# Mutating a minibinder against an archaeal transcriptional regulator

The target, a transcriptional regulator from Archaea or possibly one domain of it: MDTKTITKPKLTMEAYMELSKKWAVFLLKDMFLGAKRFNDFLEVHPEISNRVLSDQLKGLEKYGYIKKIIVSTTPLKAEYELDELGLSLNKMLYEKAMWAIKHGLGSRNDNYFKGKDIEKAFGIKK

The starting design, an 88-residue helical minibinder: MSGRNSPAARREERELRRLLAELLREITDPEAKAAVRSAIRNPSEDSAEGVVDSLMEEMPDQADEPEIQRLMRRVERAGDRVERARAQ

Modelled complex:
Amino acid sequence: MDTKTITKPKLTMEAYMELSKKWAVFLLKDMFLGAKRFNDFLEVHPEISNRVLSDQLKGLEKYGYIKKIIVSTTPLKAEYELDELGLSLNKMLYEKAMWAIKHGLGSRNDNYFKGKDIEKAFGIKK
Amino acid sequence: MSGRNSPAARREERELRRLLAELLREITDPEAKAAVRSAIRNPSEDSAEGVVDSLMEEMPDQADEPEIQRLMRRVERAGDRVERARAQ
Repeated sequence: MDTKTITKPKLTMEAYMELSKKWAVFLLKDMFLGAKRFNDFLEVHPEISNRVLSDQLKGLEKYGYIKKIIVSTTPLKAEYELDELGLSLNKMLYEKAMWAIKHGLGSRNDNYFKGKDIEKAFGIKK
Repeated sequence: MSGRNSPAARREERELRRLLAELLREITDPEAKAAVRSAIRNPSEDSAEGVVDSLMEEMPDQADEPEIQRLMRRVERAGDRVERARAQ
């Protein structure tokens, strides 16, 4: 039996505060709705600068919300996908999106993802 | 007639490679370089998109420079031309 303490992923205040950054929950929501390439996020949110987007995606990756994967080597292509911690937010992000829609608060990306089955995208089972 | 191996497609592929070689001389980031080298080996709309994404992500400040912006737009348009030439 291994007597060493098993270190959990660092769920520190820093990792939790990552969700408080301006774009964090919007980027995660976009990924549930199908965004996967760097440029997809810029198209959904044209006001985000390259530097801000790069920094926020790297922060989300650092704390286990997302991961960058190589999907092809011929040609070399990389995509982002939700990782364990990011996937666990599905109900919270779904309810936030539905609350915003209910009150007409509108996401800037509503038209970009028009026609998506939101319950299916977030894995919501009744 | 135009197709995947047509003279038109090969011309656009050569032009895309030339632009990518120019870009490779301007960048230093290893991940961005790998994307550019991969696109040189396999010029296409997909590889041009990968190069632009990698520059914006890995070299965000340099990607905002006017000269790099112009080169990225040329790369992107050349990738589109390759795709169109292959589809004709």

On the target, the site comprised a helical patch (Phe38, Asn39, Leu42, Asn50, Arg51, Ser54 and Lys58), the adjoining loop residue Arg37, and strands bearing Lys68, Lys77, Ala78 and Tyr80, with a loop running from Thr73 to Leu76. The binder met this surface mainly through its third and fourth helices. All mutations below were made in the binder. Structures and changes in binding alike came from computation, not experiment.

## Trial 1: Ser38 to Lys

Mutating Ser38 to Lys was predicted to impair binding. The serine, in helix 2, had hydrogen-bonded to the backbone of target Leu76. Lysine may have been too long for that close approach, but the variant could not be placed reliably.

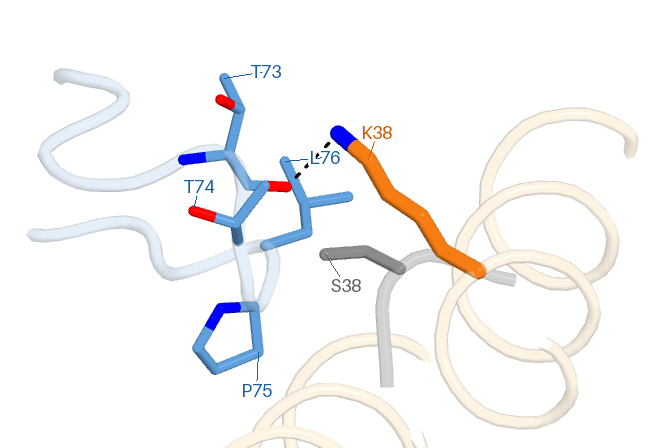
Ser38 to Lys beside target Thr73 to Leu76, with the old side chain gray, the new one orange and target residues blue. Here and below, any dashes link polar atoms that lie close in one sampled model; the text follows the consensus of the predictions, so the two can differ.

## Trial 2: Asn42 to Tyr

With Asn42 changed to Tyr, predicted binding improved greatly. The asparagine, in a loop, had only grazed target Thr74, whereas tyrosine lay against both Thr74 and Pro75. Aromatic rings stack well on proline, which probably explained the gain. Binder Glu57 stopped packing against target Lys68, but the variant became the current lead.

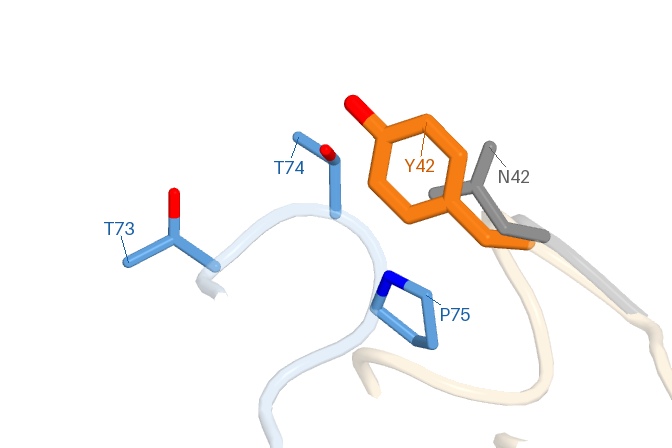
Asn42 to Tyr near target Thr73, Thr74 and Pro75.

## Trial 3: Ser38 to Asp and Tyr42 to Asp

Changing both Ser38 and Tyr42 to Asp was strongly disfavored by the calculation. Two charges replaced the residues that had held target Thr74, Pro75 and Leu76, a stretch with no positive side chain to pair with. No dependable pose emerged, and the blame could not be divided.

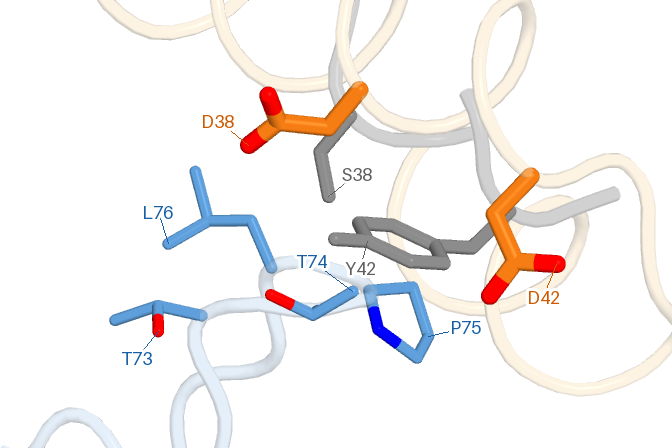
Ser38 to Asp and Tyr42 to Asp along target Thr73 to Leu76.

## Trial 4: Ala8 to Glu and Gly50 to Asn

Ala8 to Glu, together with Gly50 to Asn, was expected to enhance affinity. Position 8, in helix 1, made no lasting target contact in either form. Gly50, in helix 3, had made none either, but asparagine hydrogen-bonded to the backbone of target Leu76 and rested against Lys77. That made it the likelier contributor, although neither mutation was tested alone. Both were carried forward.

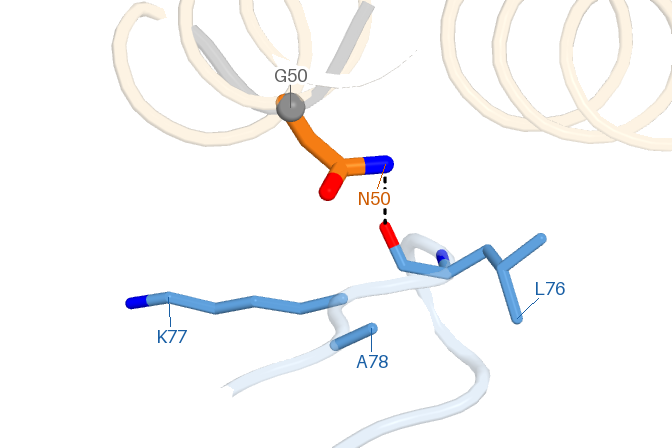
Gly50 to Asn beside target Leu76, Lys77 and Ala78.

## Trial 5: Tyr42 to Asp

Tyr42 to Asp, now on its own, reduced predicted binding. Aspartate still touched target Pro75 but no longer packed against Thr74. Like the original asparagine, it presumably offered this loop too little nonpolar surface.

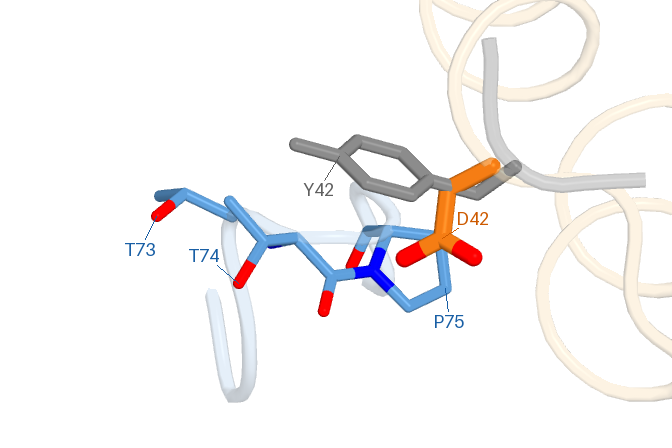
Tyr42 to Asp near target Thr73, Thr74 and Pro75.

## Trial 6: Met56 to Arg

The calculation favored Met56 to Arg. In helix 3, methionine had lain against target Phe38, Asn39, Leu42 and Asn50. Arginine kept the packing with Phe38, Leu42 and Asn50 and formed a hydrogen bond to Asn39. Its long stem apparently stood in for methionine while its tip satisfied a polar neighbor. This variant became the current lead.

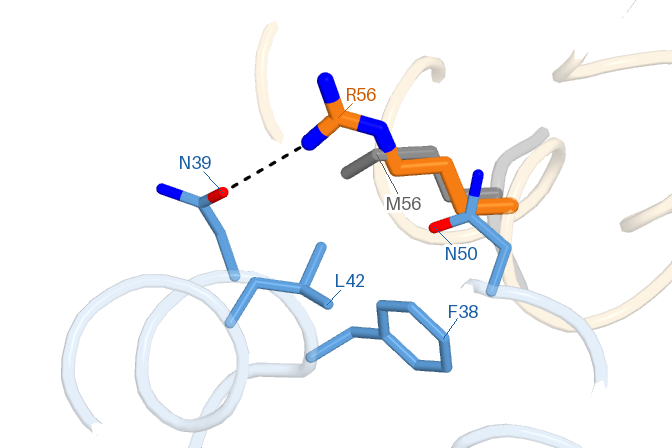
Met56 to Arg among target Phe38, Asn39, Leu42 and Asn50.

## Trial 7: Ile27 to Val

Ile27 to Val left predicted binding essentially unchanged. Neither side chain at this loop position engaged the target consistently, and the current lead kept isoleucine.

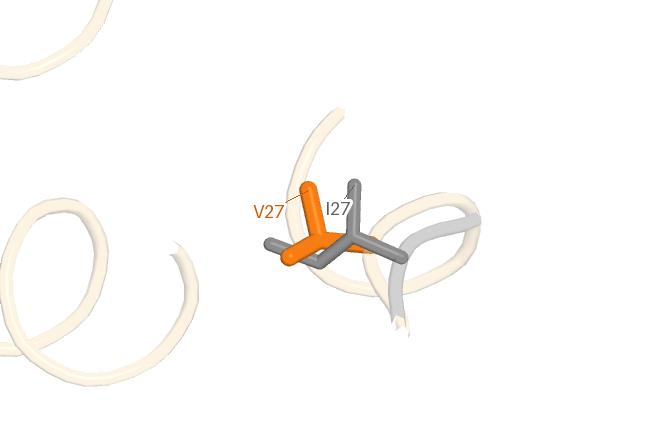
Ile27 to Val, with no target residue close enough to draw.

## Trial 8: Gln69 to Arg

Replacing Gln69 with Arg made little difference to predicted binding. This helix 5 position had no persistent target contact before or after. Binder Asp46 came to rest against target Lys77, without evident benefit, and the mutation was not kept.

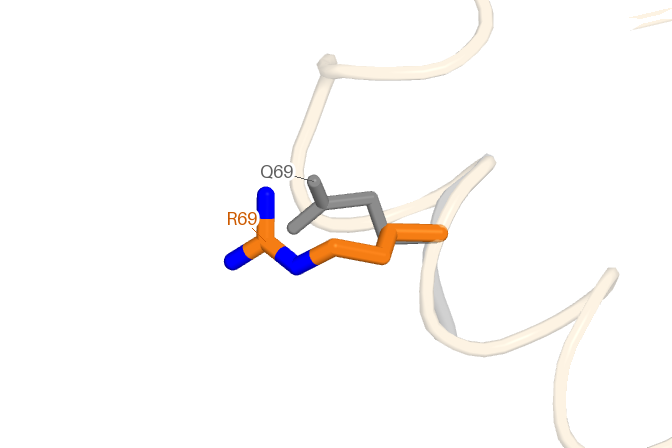
Gln69 to Arg, with no target residue near enough to show.

## Trial 9: Glu57 to Arg

Glu57 to Arg was expected to reduce affinity sharply. The glutamate, in helix 3, had packed against target Phe38 and Tyr80, hydrogen-bonded to Tyr80 and formed a salt bridge with Lys68, while a backbone hydrogen bond linked it to Ser54. The variant's pose was uncertain, but a bulky cation near target Lys58 and Lys68 could plausibly suffer both crowding and repulsion.

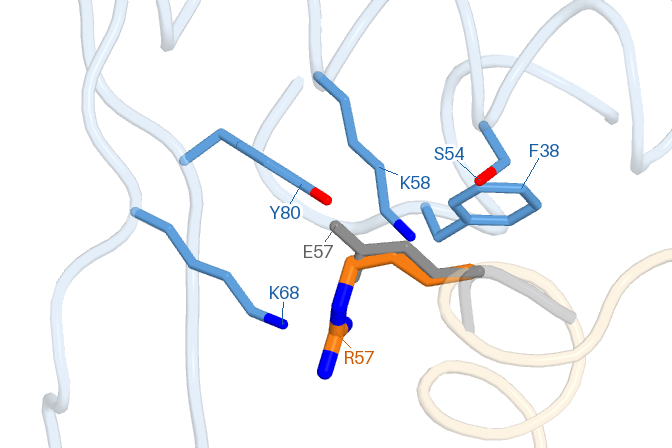
Glu57 to Arg, overlaid on the earlier design's pose, near target Phe38, Ser54, Lys58, Lys68 and Tyr80.

## Trial 10: Asp61 to Tyr

Predicted binding fell steeply when Asp61 became Tyr. The aspartate, in helix 4, had formed a salt bridge with target Arg51. Tyrosine lay against the same arginine, but packing seemed a poor substitute for the charge pair.

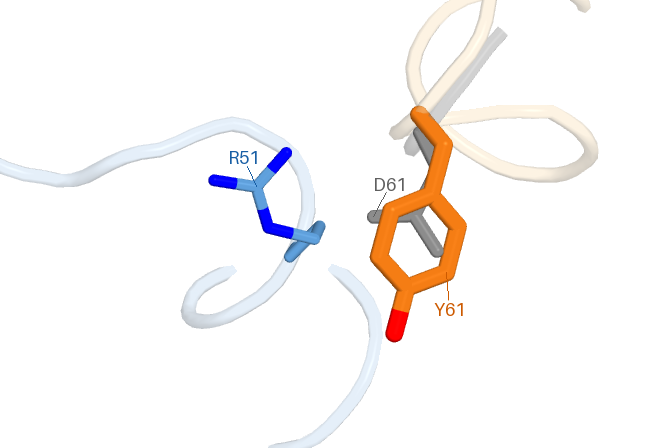
Asp61 to Tyr beside target Arg51.

## Trial 11: Pro60 to Glu and Ala63 to His

The combination of Pro60 to Glu and Ala63 to His was predicted to impair binding severely. In helix 4, proline had sat against target Asn50 and Arg51, and alanine had just brushed Asn50. Larger side chains may not have fitted against that helix, though the lack of a trustworthy pose left the cause open.

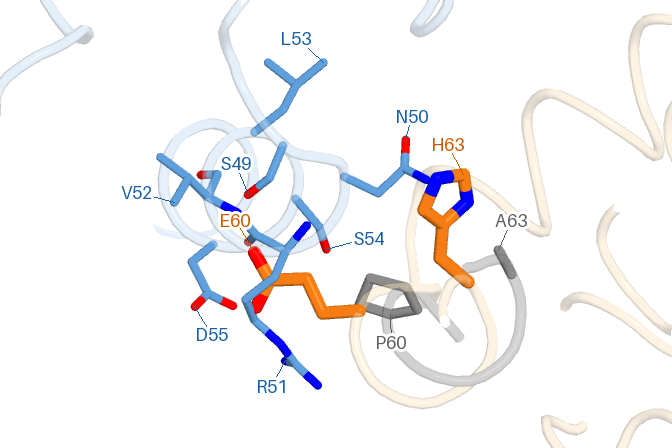
Pro60 to Glu and Ala63 to His, overlaid on the earlier design's pose, along target Ser49 to Asp55.

## Trial 12: Ser44 to Thr and Arg56 to Tyr

Ser44 to Thr with Arg56 to Tyr greatly reduced predicted binding. Loop position 44 only skimmed target Pro75 in either form. Tyr56 kept contact with target Phe38 and Asn50 but lost the Leu42 packing and the Asn39 hydrogen bond. Binder Asn50 also lost a hydrogen bond it had by then made to the backbone of target Ala78. The rigid ring at 56 was the likelier culprit, though it was not tested alone.

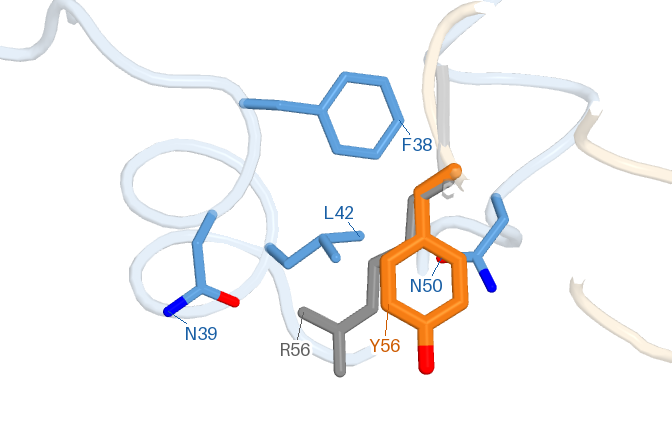
Arg56 to Tyr among target Phe38, Asn39, Leu42 and Asn50.

## Trial 13: Asp53 to Glu

Lengthening Asp53 to Glu left predicted binding about the same. Both helix 3 acids paired with target Arg37 and touched Phe38. Glutamate added packing against Arg37 and Asn39, and hydrogen bonds to the Phe38 and Asn39 backbone. Meanwhile, binder Asn50 traded its bond to target Ala78 for one to Arg37, and binder Arg56 lost contact with target Leu42. Gains and losses seemingly cancelled, and aspartate stayed.

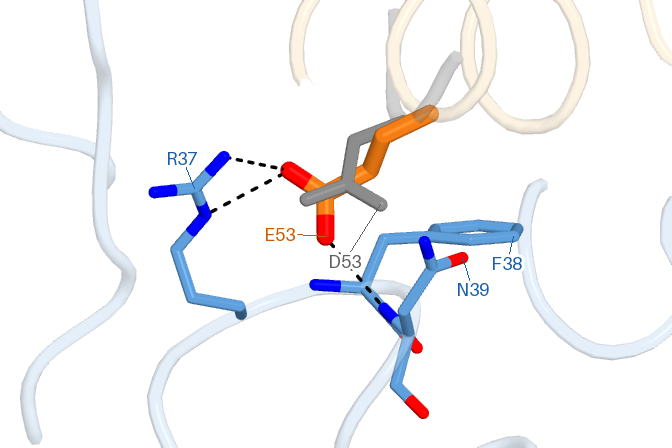
Asp53 to Glu beside target Arg37, Phe38 and Asn39.

## Trial 14: Glu58 to Asp and Pro60 to Trp

Glu58 to Asp, paired with Pro60 to Trp, was heavily disfavored by the calculation. In helix 3, Glu58 had formed salt bridges with target Lys58 and Lys68, and the shorter aspartate held neither. Tryptophan still lay against target Asn50 and Arg51, but binder Asp61 lost its bridge to Arg51 and binder Arg56 its contact with Leu42. Lost reach, added bulk or both could have been responsible.

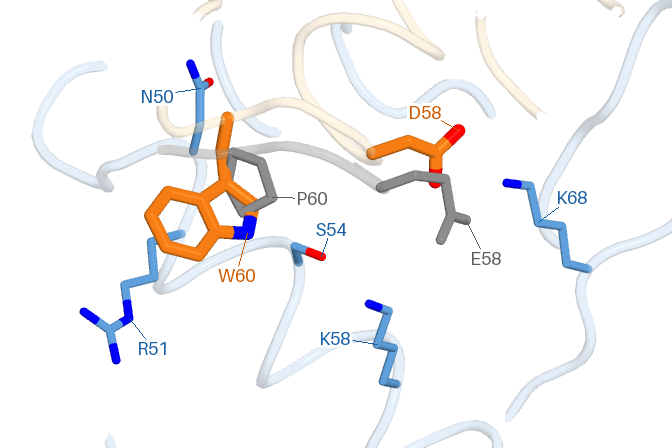
Glu58 to Asp and Pro60 to Trp near target Asn50, Arg51, Ser54, Lys58 and Lys68.

## Trial 15: Glu57 to Ala

Trimming Glu57 to Ala was predicted to improve binding. Alanine kept the packing against target Phe38 and the backbone hydrogen bond to Ser54, while giving up the contacts with Lys68 and Tyr80. Those losses did not explain a gain. Taken with the arginine result, they suggested a cramped spot where burying a long, charged side chain cost more than it returned. Alanine joined the current lead.

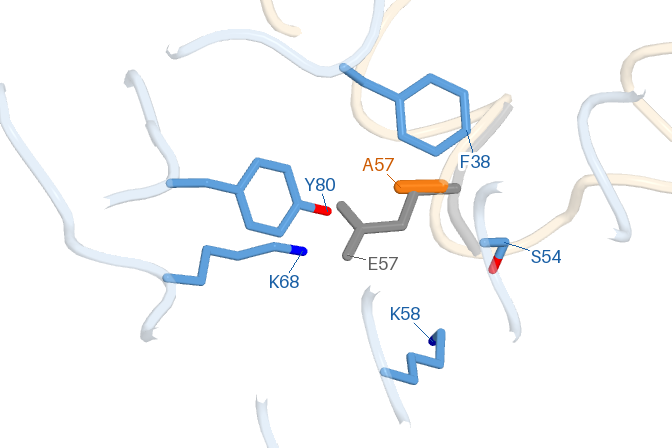
Glu57 to Ala near target Phe38, Ser54, Lys58, Lys68 and Tyr80.

## Trial 16: Glu49 to Asp

Glu49 to Asp had no appreciable effect on predicted binding. The helix 3 glutamate had packed against target Arg37 and formed a salt bridge with it, whereas aspartate scarcely reached it. Perhaps binder Asp53, also paired with Arg37, was sufficient. Glutamate was retained.

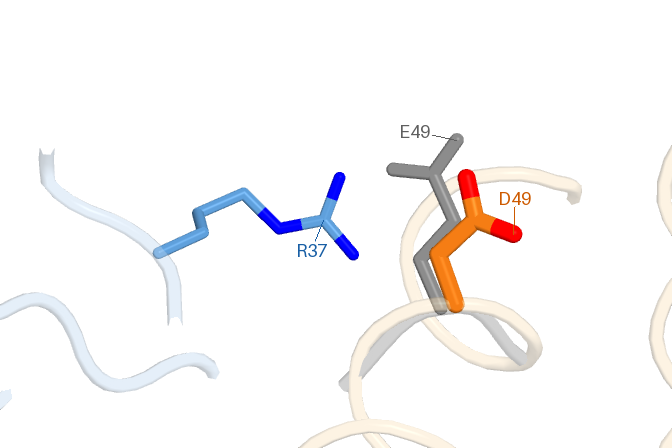
Glu49 to Asp beside target Arg37.

## Trial 17: Gln69 to Arg

Tried again on the current lead, Gln69 to Arg left predicted binding much as it was. The position still made no stable target contact. Binder Asp64 gained packing against target Asn50, but the mutation was not adopted.

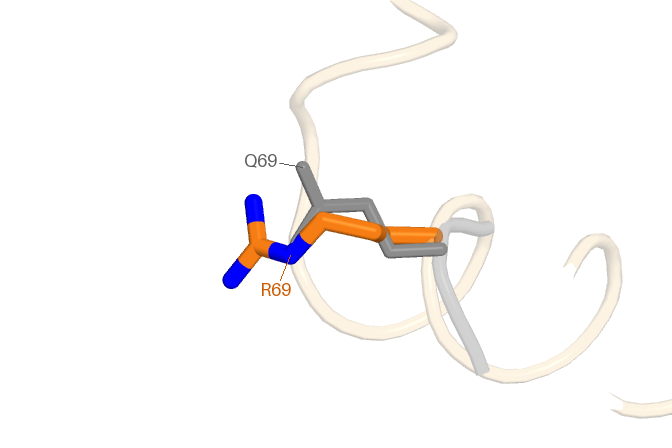
Gln69 to Arg, with no target residue within drawing range.

## The resulting design

The best design came from trial 15: MSGRNSPEARREERELRRLLAELLREITDPEAKAAVRSAIRYPSEDSAENVVDSLRAEMPDQADEPEIQRLMRRVERAGDRVERARAQ

It carried Ala8 to Glu, Asn42 to Tyr, Gly50 to Asn, Met56 to Arg and Glu57 to Ala. Its predicted binding was far better than the starting design's, and its interface was modelled with confidence. That model also showed salt bridges from binder Glu31 to target Lys68 and from binder Asp46 to target Lys77.

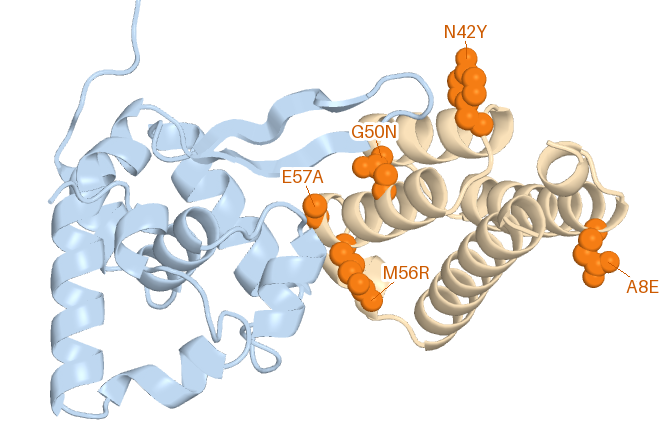
The final complex, with the target pale blue, the binder pale orange and side chains that differ from the start as orange spheres.

## What this target wants from a binder

Along the target's Thr74 to Ala78 stretch, the predictions favored an aromatic ring at binder position 42 and neutral hydrogen-bonding residues facing the backbone, with Ser at 38 and probably Asn at 50. Around target Phe38, they favored a long, flexible side chain with a polar tip at binder position 56, beside a small one at 57.

The target's basic residues were served by binder acids: Asp or Glu at 53 for Arg37, Glu58 for the lysine pair, and Asp61 near Arg51, although that last bridge was absent from the final model. Not every salt bridge mattered, as positions 49 and 57 showed.

The calculations argued against Lys at 38, Asp at 42, Arg at 57 and Tyr at 61. Tyr at 56, Asp at 58 and replacements for Pro60 were also disfavored, but only as parts of double mutations.